# Mutating an antibody Fv against a bacterial DUF2442 domain-containing protein

The target was a bacterial DUF2442 domain-containing protein.

Target sequence: MVYFVVRTEITNISNHGVWLLSNDRELFLSYDDFPWFRDAPVGKILKVEEPTPDHFYWPDLDVDIGIETIEHPERFPLKFK

Starting Fv, numbered sequentially along each chain: VH: QVQLQQSDAELVKPGASVKISCKASGYNFNTNGIHWAKQKPEQGLEWIGYIDFITGEIKYNEKFKGKATLTADKSSSTAYMQLNSLTSEDSAVYFCKRHIPHHWGQGTTLTVSS VL: DIQMTQSPASLSVSVGETVTITCRASENIYNYLAWYQQKQGKSPQLLVYAASKLEDGVPSRFSGSGSGTQYSLKINSLQSEDFGSYYCQHHYTVFLTFGGGTRLEIK

In silico complex, binder last:
């Protein structure tokens, strides 16, 4: 049994958004709130890194998103358009 | 190619203020935050703070609250750090960097001298 | 805040030797640790991130290891261009903390 690494991965991509698993939490990124993922190639969406546990970086999209933004997108009026 | 181009060296008197700039190119400034760090001559690096351009939130090292003020101009892709009430202890090289660890500015040397 | 304790503060060594620099975190940082090299008058250059991932273009004589609170940078068969300063830095939170640095000098 291996418990030494907490992994971040994309678990689902649907017509409504992208699901991300991080530290045993599933996070949802709707295309309405996170438009960089709409029409992005699957290969670019799947390549995600954690520069810190509370930030996710997509190198092929050049987007660095904090977990607070994902959990509470309504709080951040400086969204992505 | 990603570049973080900082403003030129400053020589200032104690008690003054200075504003150091960090102009970004080659990446999406608006979706990538900026950290600032201080390095005194022949000493280590100290983290000053972080400004998040998606949210507009700013986080400071407690040691630098009141000393440093972080701002940005998204239209010019430029981050700024203002340092107030300068003393000789503020003489250092100041760096900006992206949140990802790969990209640093070239540094801005500040000399505070009477 | 997470404190980073780096040792040794300085080393005087010869070309061809093997060096190990260590960094201890005050709490578990789960391999969110970077190593930088800094030449005098220059900005830090990333060597290793995520404790053990070698940055593209960095020579394979550099390697990072560790877990939990204890991390190391190893430089095998030192070259003349490896002299300079080295820093660890956790990237476990946005509240970054650097180690005190290690100056690596030619003997």

All structures and outcomes here were predicted computationally rather than measured.

## Trial 1: light-chain Tyr32Met/His91Met

Basically, Tyr32Met/His91Met pushed predicted binding downward, so the starting design remained the reference, meaning the best so far. Light-chain Tyr32 had hydrogen-bonded to target Glu50 and rested against Thr52 and Pro53, while light-chain His91 had bonded to the target's Pro51 backbone. The mutant could not be placed reliably, but flexible methionines were probably poor substitutes for those polar rings.

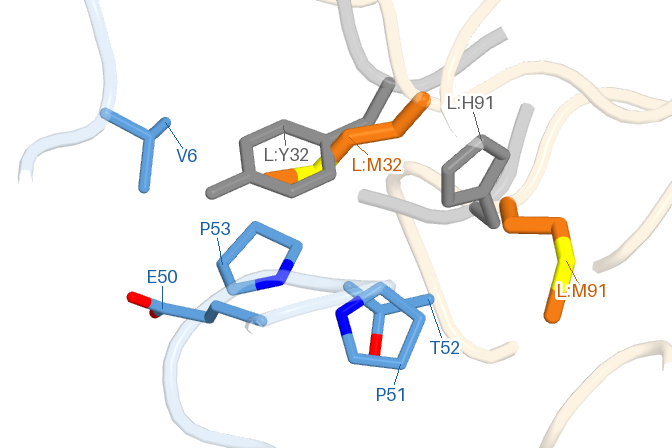
Light-chain Tyr32Met/His91Met near target Glu50, Pro51, Thr52 and Pro53, with old side chains gray, new ones orange and target residues blue. In every panel, a dashed line is a polar contact in that particular model; the text follows the consensus of the predictions, so the two can differ.

## Trial 2: light-chain Tyr49Arg/Val94Phe

The Tyr49Arg/Val94Phe variant, set against the reference, was a far stronger predicted binder. Neither original residue had engaged the target consistently. In a shifted pose, light-chain Arg49 formed a salt bridge from the framework to target Glu49, and Phe94 in CDR-L3 lay against target Thr52 and His55. Both charge pairing and added aromatic surface plausibly helped, and both mutations were carried forward.

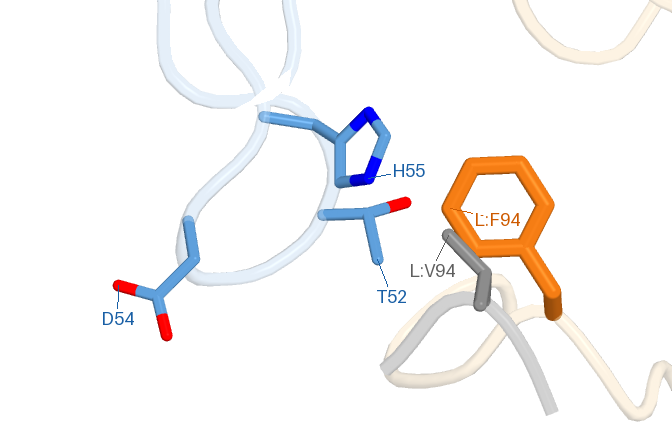
Light-chain Val94Phe beside target Thr52, Asp54 and His55.

## Trial 3: heavy-chain Phe29Tyr/Thr31Ile

The Phe29Tyr/Thr31Ile mutant was expected to bind more avidly than the reference, and replaced it. In CDR-H1, Tyr29 settled against hydrophobic target residues Trp36, Leu61 and Val63, whereas phenylalanine had made no lasting contact. Heavy-chain Asn28 also gained a hydrogen bond to the target's Leu61 backbone. These gains apparently outweighed losing heavy-chain Thr31's contact with target Trp36.

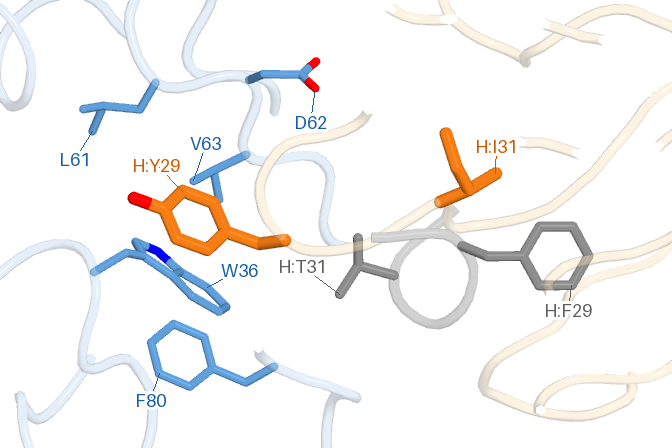
Heavy-chain Phe29Tyr/Thr31Ile near target Trp36, Leu61 and Val63, with the old binder overlaid on the new pose.

## Trial 4: light-chain Lys53Val/His91Val

The Lys53Val/His91Val variant bound far worse in the prediction and was dropped. Light-chain position 53 made no stable contact either way. Light-chain Val91 kept its main-chain hydrogen bond to target Thr52, but its nonpolar side chain could not replace histidine's bond to the target's Pro51 backbone, which may have contributed.

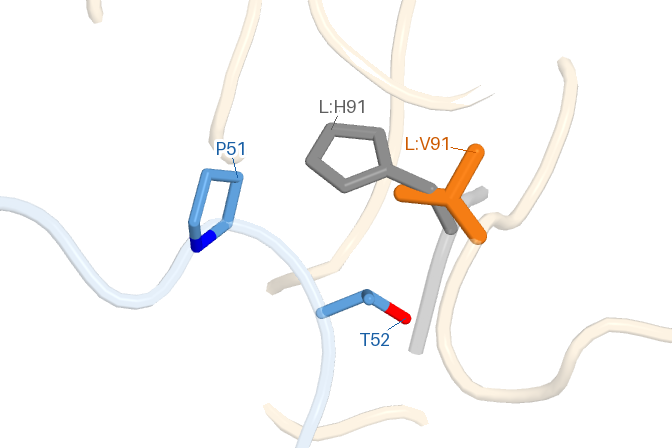
Light-chain His91Val beside target Pro51 and Thr52.

## Trial 5: heavy-chain Tyr29Ile/Asn32Arg

Modelling Tyr29Ile/Asn32Arg suggested poorer binding, so the reference stood. Heavy-chain Ile29 lost tyrosine's hold on target Trp36, Leu61 and Val63 and merely grazed Lys81. Heavy-chain Arg32 stayed against target Asp64 without forming a salt bridge and lost contact with His55. Either mutation could have been responsible.

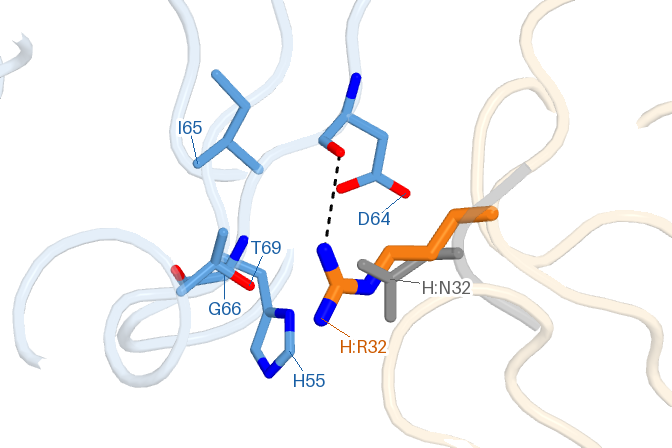
Heavy-chain Asn32Arg near target His55 and Asp64.

## Trial 6: heavy-chain Asn28Thr/light-chain Tyr30Asn

Basically, Asn28Thr/Tyr30Asn left predicted binding about where it was, and was not kept. Heavy-chain Thr28 lost the hydrogen bond to the target's Leu61 backbone, and light-chain position 30 traded packing against target Phe4 for a glancing touch on Val6. Neither original contact seemed essential.

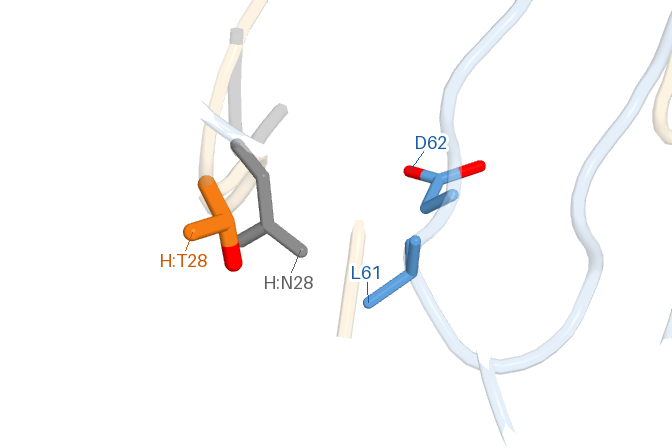
Heavy-chain Asn28Thr near target Leu61 and Asp62.

## Trial 7: heavy-chain Asn28Asp/light-chain Phe94His

Set against the reference, Asn28Asp/Phe94His was a far weaker predicted binder and was discarded. Heavy-chain Asp28 lost the bond to target Leu61 and only brushed Lys81, while light-chain His94 still met target His55 but not Thr52. That bond had looked dispensable, so likelier causes were reduced packing or the extra negative charge facing an acidic target surface.

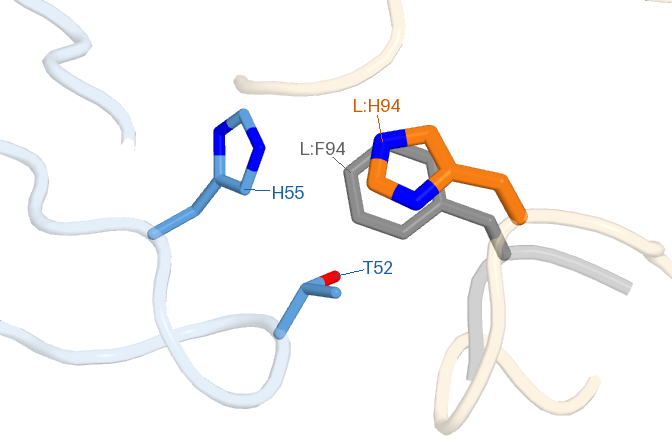
Light-chain Phe94His beside target Thr52 and His55.

## Trial 8: heavy-chain Arg98Ser/light-chain Phe94Tyr

The Arg98Ser/Phe94Tyr mutant was expected to bind less avidly than the reference, which stayed. Serine removed the salt bridges from Arg98 in CDR-H3 to target Asp62 and Asp64, and light-chain Tyr94 exchanged phenylalanine's packing for a hydrogen bond to target His55. The pose moved, and heavy-chain Tyr29 left target Trp36 and Val63. Lost charge pairing plausibly explained part of the decline.

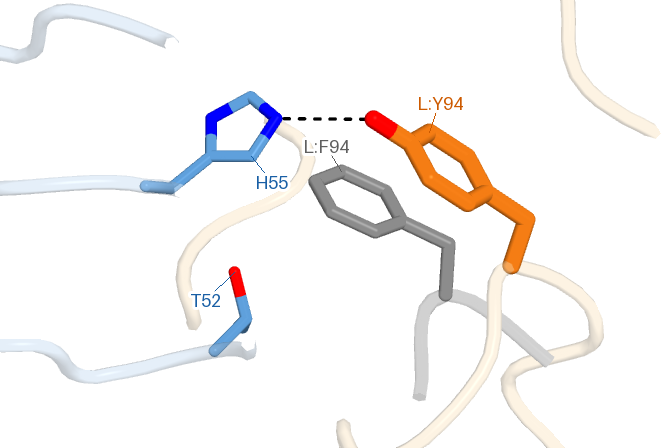
Light-chain Phe94Tyr beside target Thr52 and His55.

## Trial 9: heavy-chain Tyr29Arg/light-chain Tyr30Ile

The Tyr29Arg/Tyr30Ile variant was predicted to bind worse and was set aside. Heavy-chain Arg29 left the target's Trp36, Leu61 and Val63 patch and scarcely reached Lys79, while light-chain Ile30 lost contact with target Phe4. Losing the latter had been tolerated in trial 6, which pointed toward the missing heavy-chain ring.

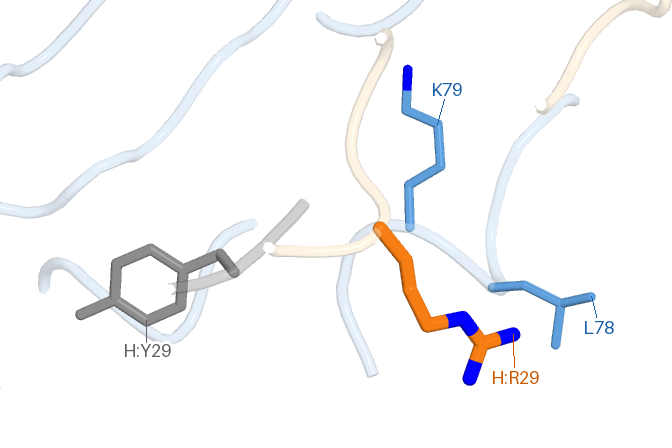
Heavy-chain Tyr29Arg near target Leu78 and Lys79, with the old binder overlaid on the new pose.

## Trial 10: heavy-chain Tyr29Phe/light-chain His91Thr

Modelling Tyr29Phe/His91Thr suggested much poorer binding, and neither mutation was kept. The pose changed and heavy-chain Phe29 lost the hydrophobic patch, hinting that tyrosine's hydroxyl helped position the ring. Light-chain Thr91 preserved the hydrogen bonds to target Pro51 and Thr52, so its contacts did not explain the drop.

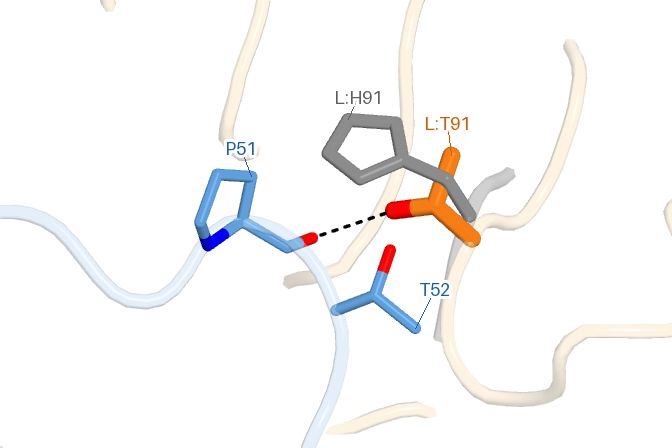
Light-chain His91Thr beside target Pro51 and Thr52.

## Trial 11: heavy-chain Asn28His/light-chain Tyr92Ser

Basically, Asn28His/Tyr92Ser moved predicted binding neither up nor down, so the reference held. Heavy-chain His28 swapped the bond to target Leu61 for packing against Phe80. Light-chain Ser92 only skimmed target Thr52 and Pro53, where tyrosine had leaned on the proline. A gain and a loss may have cancelled, or both may have been minor.

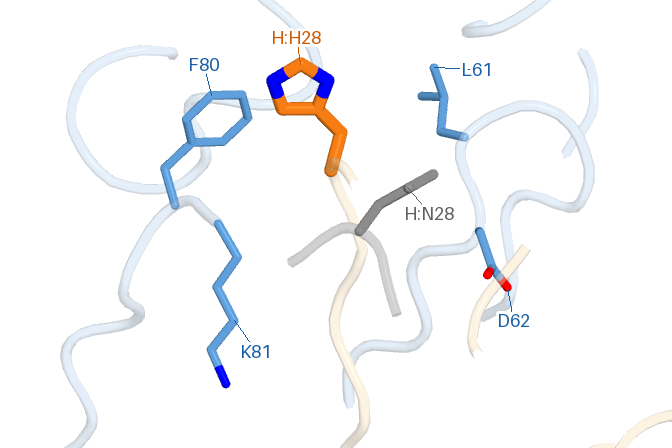
Heavy-chain Asn28His near target Leu61 and Phe80.

## Trial 12: heavy-chain Arg98Phe/light-chain Arg49Trp

Compared with the reference, Arg98Phe/Arg49Trp was a far weaker computed binder and was dropped. Heavy-chain Arg98 had paired with target Asp62 and Asp64, and light-chain Arg49 with target Glu49. No trustworthy pose emerged, but bulky neutral rings presumably left those carboxylates without partners.

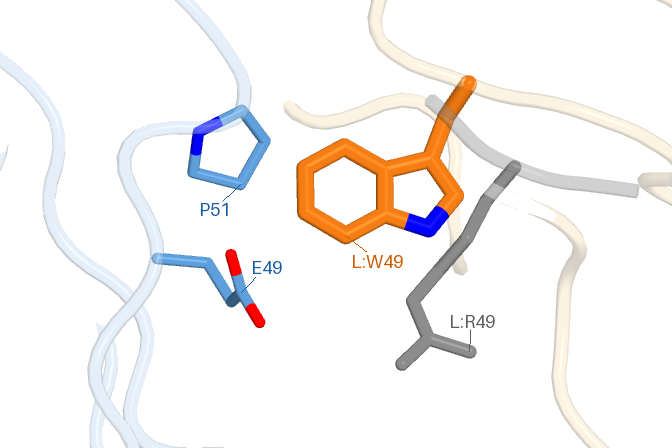
Light-chain Arg49Trp near target Glu49 and Pro51.

## Trial 13: heavy-chain Asn30Thr/Asn32Ser

The Asn30Thr/Asn32Ser mutant was expected to bind more avidly and became the reference. Heavy-chain position 30 went from marginal contacts to resting on target Trp36. Where asparagine had only packed, heavy-chain Ser32 hydrogen-bonded to target His55 and Asp64, including a backbone-to-backbone bond with the latter. The shorter side chains probably let CDR-H1 approach this target strand more closely.

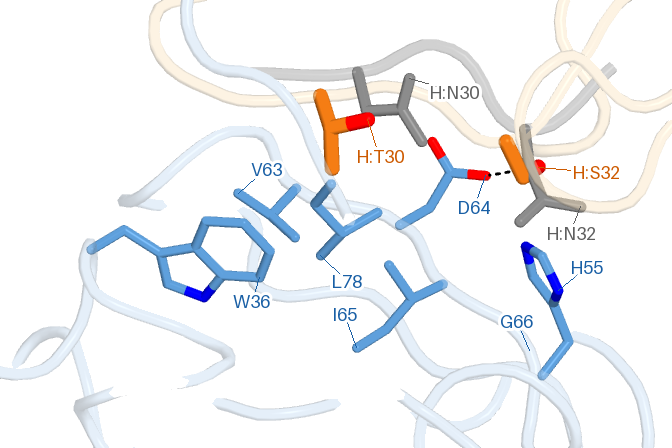
Heavy-chain Asn30Thr/Asn32Ser near target Trp36, His55 and Asp64.

## Trial 14: heavy-chain Asn28Ile/Thr30Val

The Asn28Ile/Thr30Val variant bound better in the prediction and was carried forward. Heavy-chain Ile28 reached target Phe80 from a position that had become idle. Heavy-chain Val30 kept target Trp36, added Val63 and formed backbone-to-backbone hydrogen bonds with Asp62 and Asp64. Nonpolar side chains seemed to suit these hydrophobic neighbours. Heavy-chain Glu57 also no longer sat near the like-charged target Glu68.

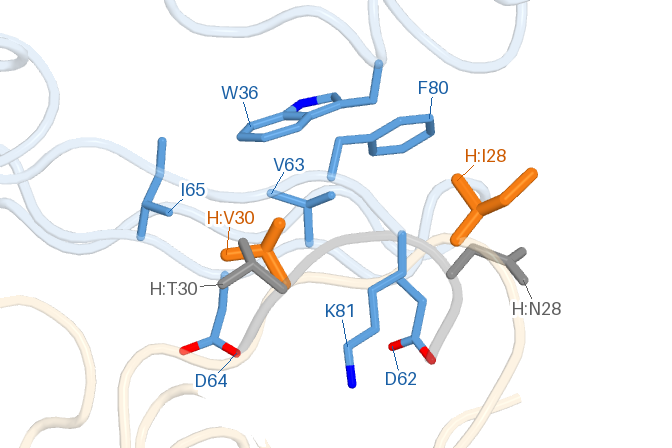
Heavy-chain Asn28Ile/Thr30Val near target Trp36, Val63 and Phe80.

## Trial 15: light-chain Tyr32Phe/His91Thr

Modelling Tyr32Phe/His91Thr suggested far poorer binding, leaving the reference unchanged. Light-chain Phe32 kept its packing along target Pro51 to Pro53 and added Val6. Light-chain Thr91 retained the hydrogen bonds but lost histidine's packing against target Pro51. Across the interface, target Asp64 lost its salt bridge with heavy-chain Arg98 and its backbone pairing with heavy-chain Ser32, so the cost may have been partly indirect.

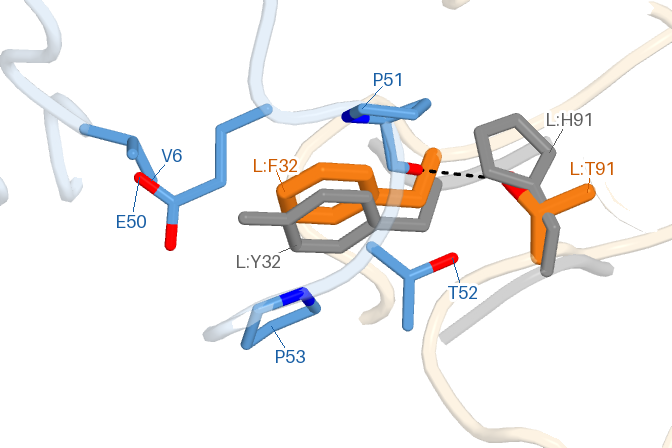
Light-chain Tyr32Phe/His91Thr near target Val6, Pro51, Thr52 and Pro53.

## Trial 16: light-chain His91Thr/Phe94Leu

Basically, His91Thr/Phe94Leu pushed predicted binding sharply downward and was discarded. Light-chain Thr91 now only brushed the target's Pro51 to Pro53 loop, and light-chain Leu94 lost target Thr52 and His55. Heavy-chain Arg98 again lost its bridge to target Asp64. Removing both rings apparently loosened CDR-L3's grip.

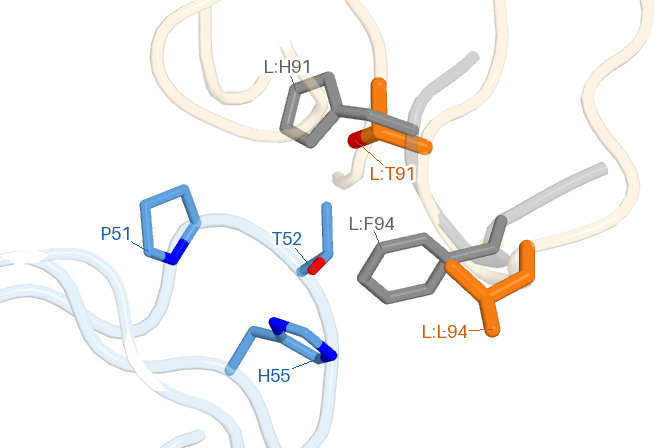
Light-chain His91Thr/Phe94Leu near target Pro51, Thr52 and His55.

## Trial 17: heavy-chain Val30Ala/light-chain Tyr32Phe

Set against the reference, Val30Ala/Tyr32Phe was a roughly equivalent predicted binder and was not adopted. Heavy-chain Ala30 kept target Trp36 and the Asp64 backbone bond but gave up Val63 and Asp62. Light-chain Phe32 packed as tyrosine had. Its tolerance here suggested that His91Thr was the main liability in trial 15.

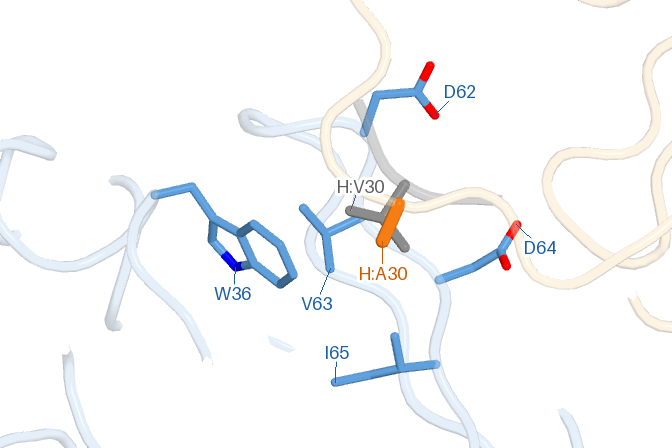
Heavy-chain Val30Ala near target Trp36, Asp62, Val63 and Asp64.

## The final design and what this target wants

The best design came from trial 14 and was predicted to bind far better than the start. It carried heavy-chain Asn28Ile/Phe29Tyr/Asn30Val/Thr31Ile/Asn32Ser and light-chain Tyr49Arg/Val94Phe.

Final sequence: VH: QVQLQQSDAELVKPGASVKISCKASGYIYVISGIHWAKQKPEQGLEWIGYIDFITGEIKYNEKFKGKATLTADKSSSTAYMQLNSLTSEDSAVYFCKRHIPHHWGQGTTLTVSS VL: DIQMTQSPASLSVSVGETVTITCRASENIYNYLAWYQQKQGKSPQLLVRAASKLEDGVPSRFSGSGSGTQYSLKINSLQSEDFGSYYCQHHYTFFLTFGGGTRLEIK

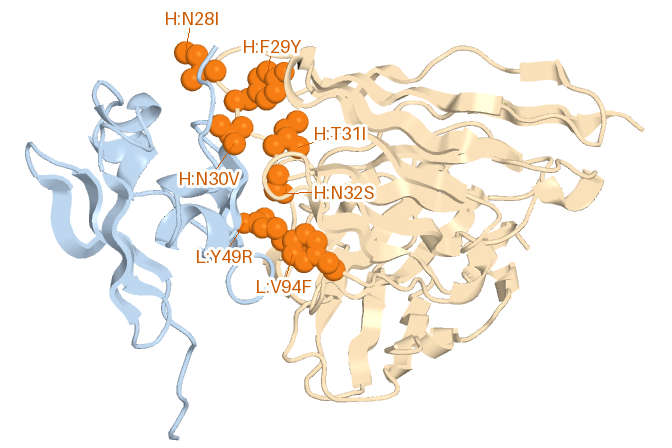
The whole final complex, with the target pale blue, the binder pale orange and side chains differing from the start as orange spheres.

Mutations always came in pairs, so individual preferences remained inferences. The predictions favored arginines opposite the target's carboxylates: heavy-chain Arg98 at target Asp62 and Asp64, and light-chain Arg49 at target Glu49. They also favored CDR-H1 pairing with the target's Asp62 to Asp64 strand, with a small nonpolar residue at heavy-chain position 30 and a small hydrogen-bonding serine at 32. Heavy-chain Ile28 suited target Phe80, though that position was more forgiving, and heavy-chain Tyr29, which ended up against target Asp62, fared better than its alternatives.

Around the target's Pro51 to Pro53 loop and His55, the predictions favored light-chain rings: tyrosine or phenylalanine at 32, histidine at 91 and phenylalanine at 94. They argued against removing either arginine or replacing heavy-chain Tyr29, light-chain His91 or light-chain Phe94, since every variant that did so was predicted to bind worse.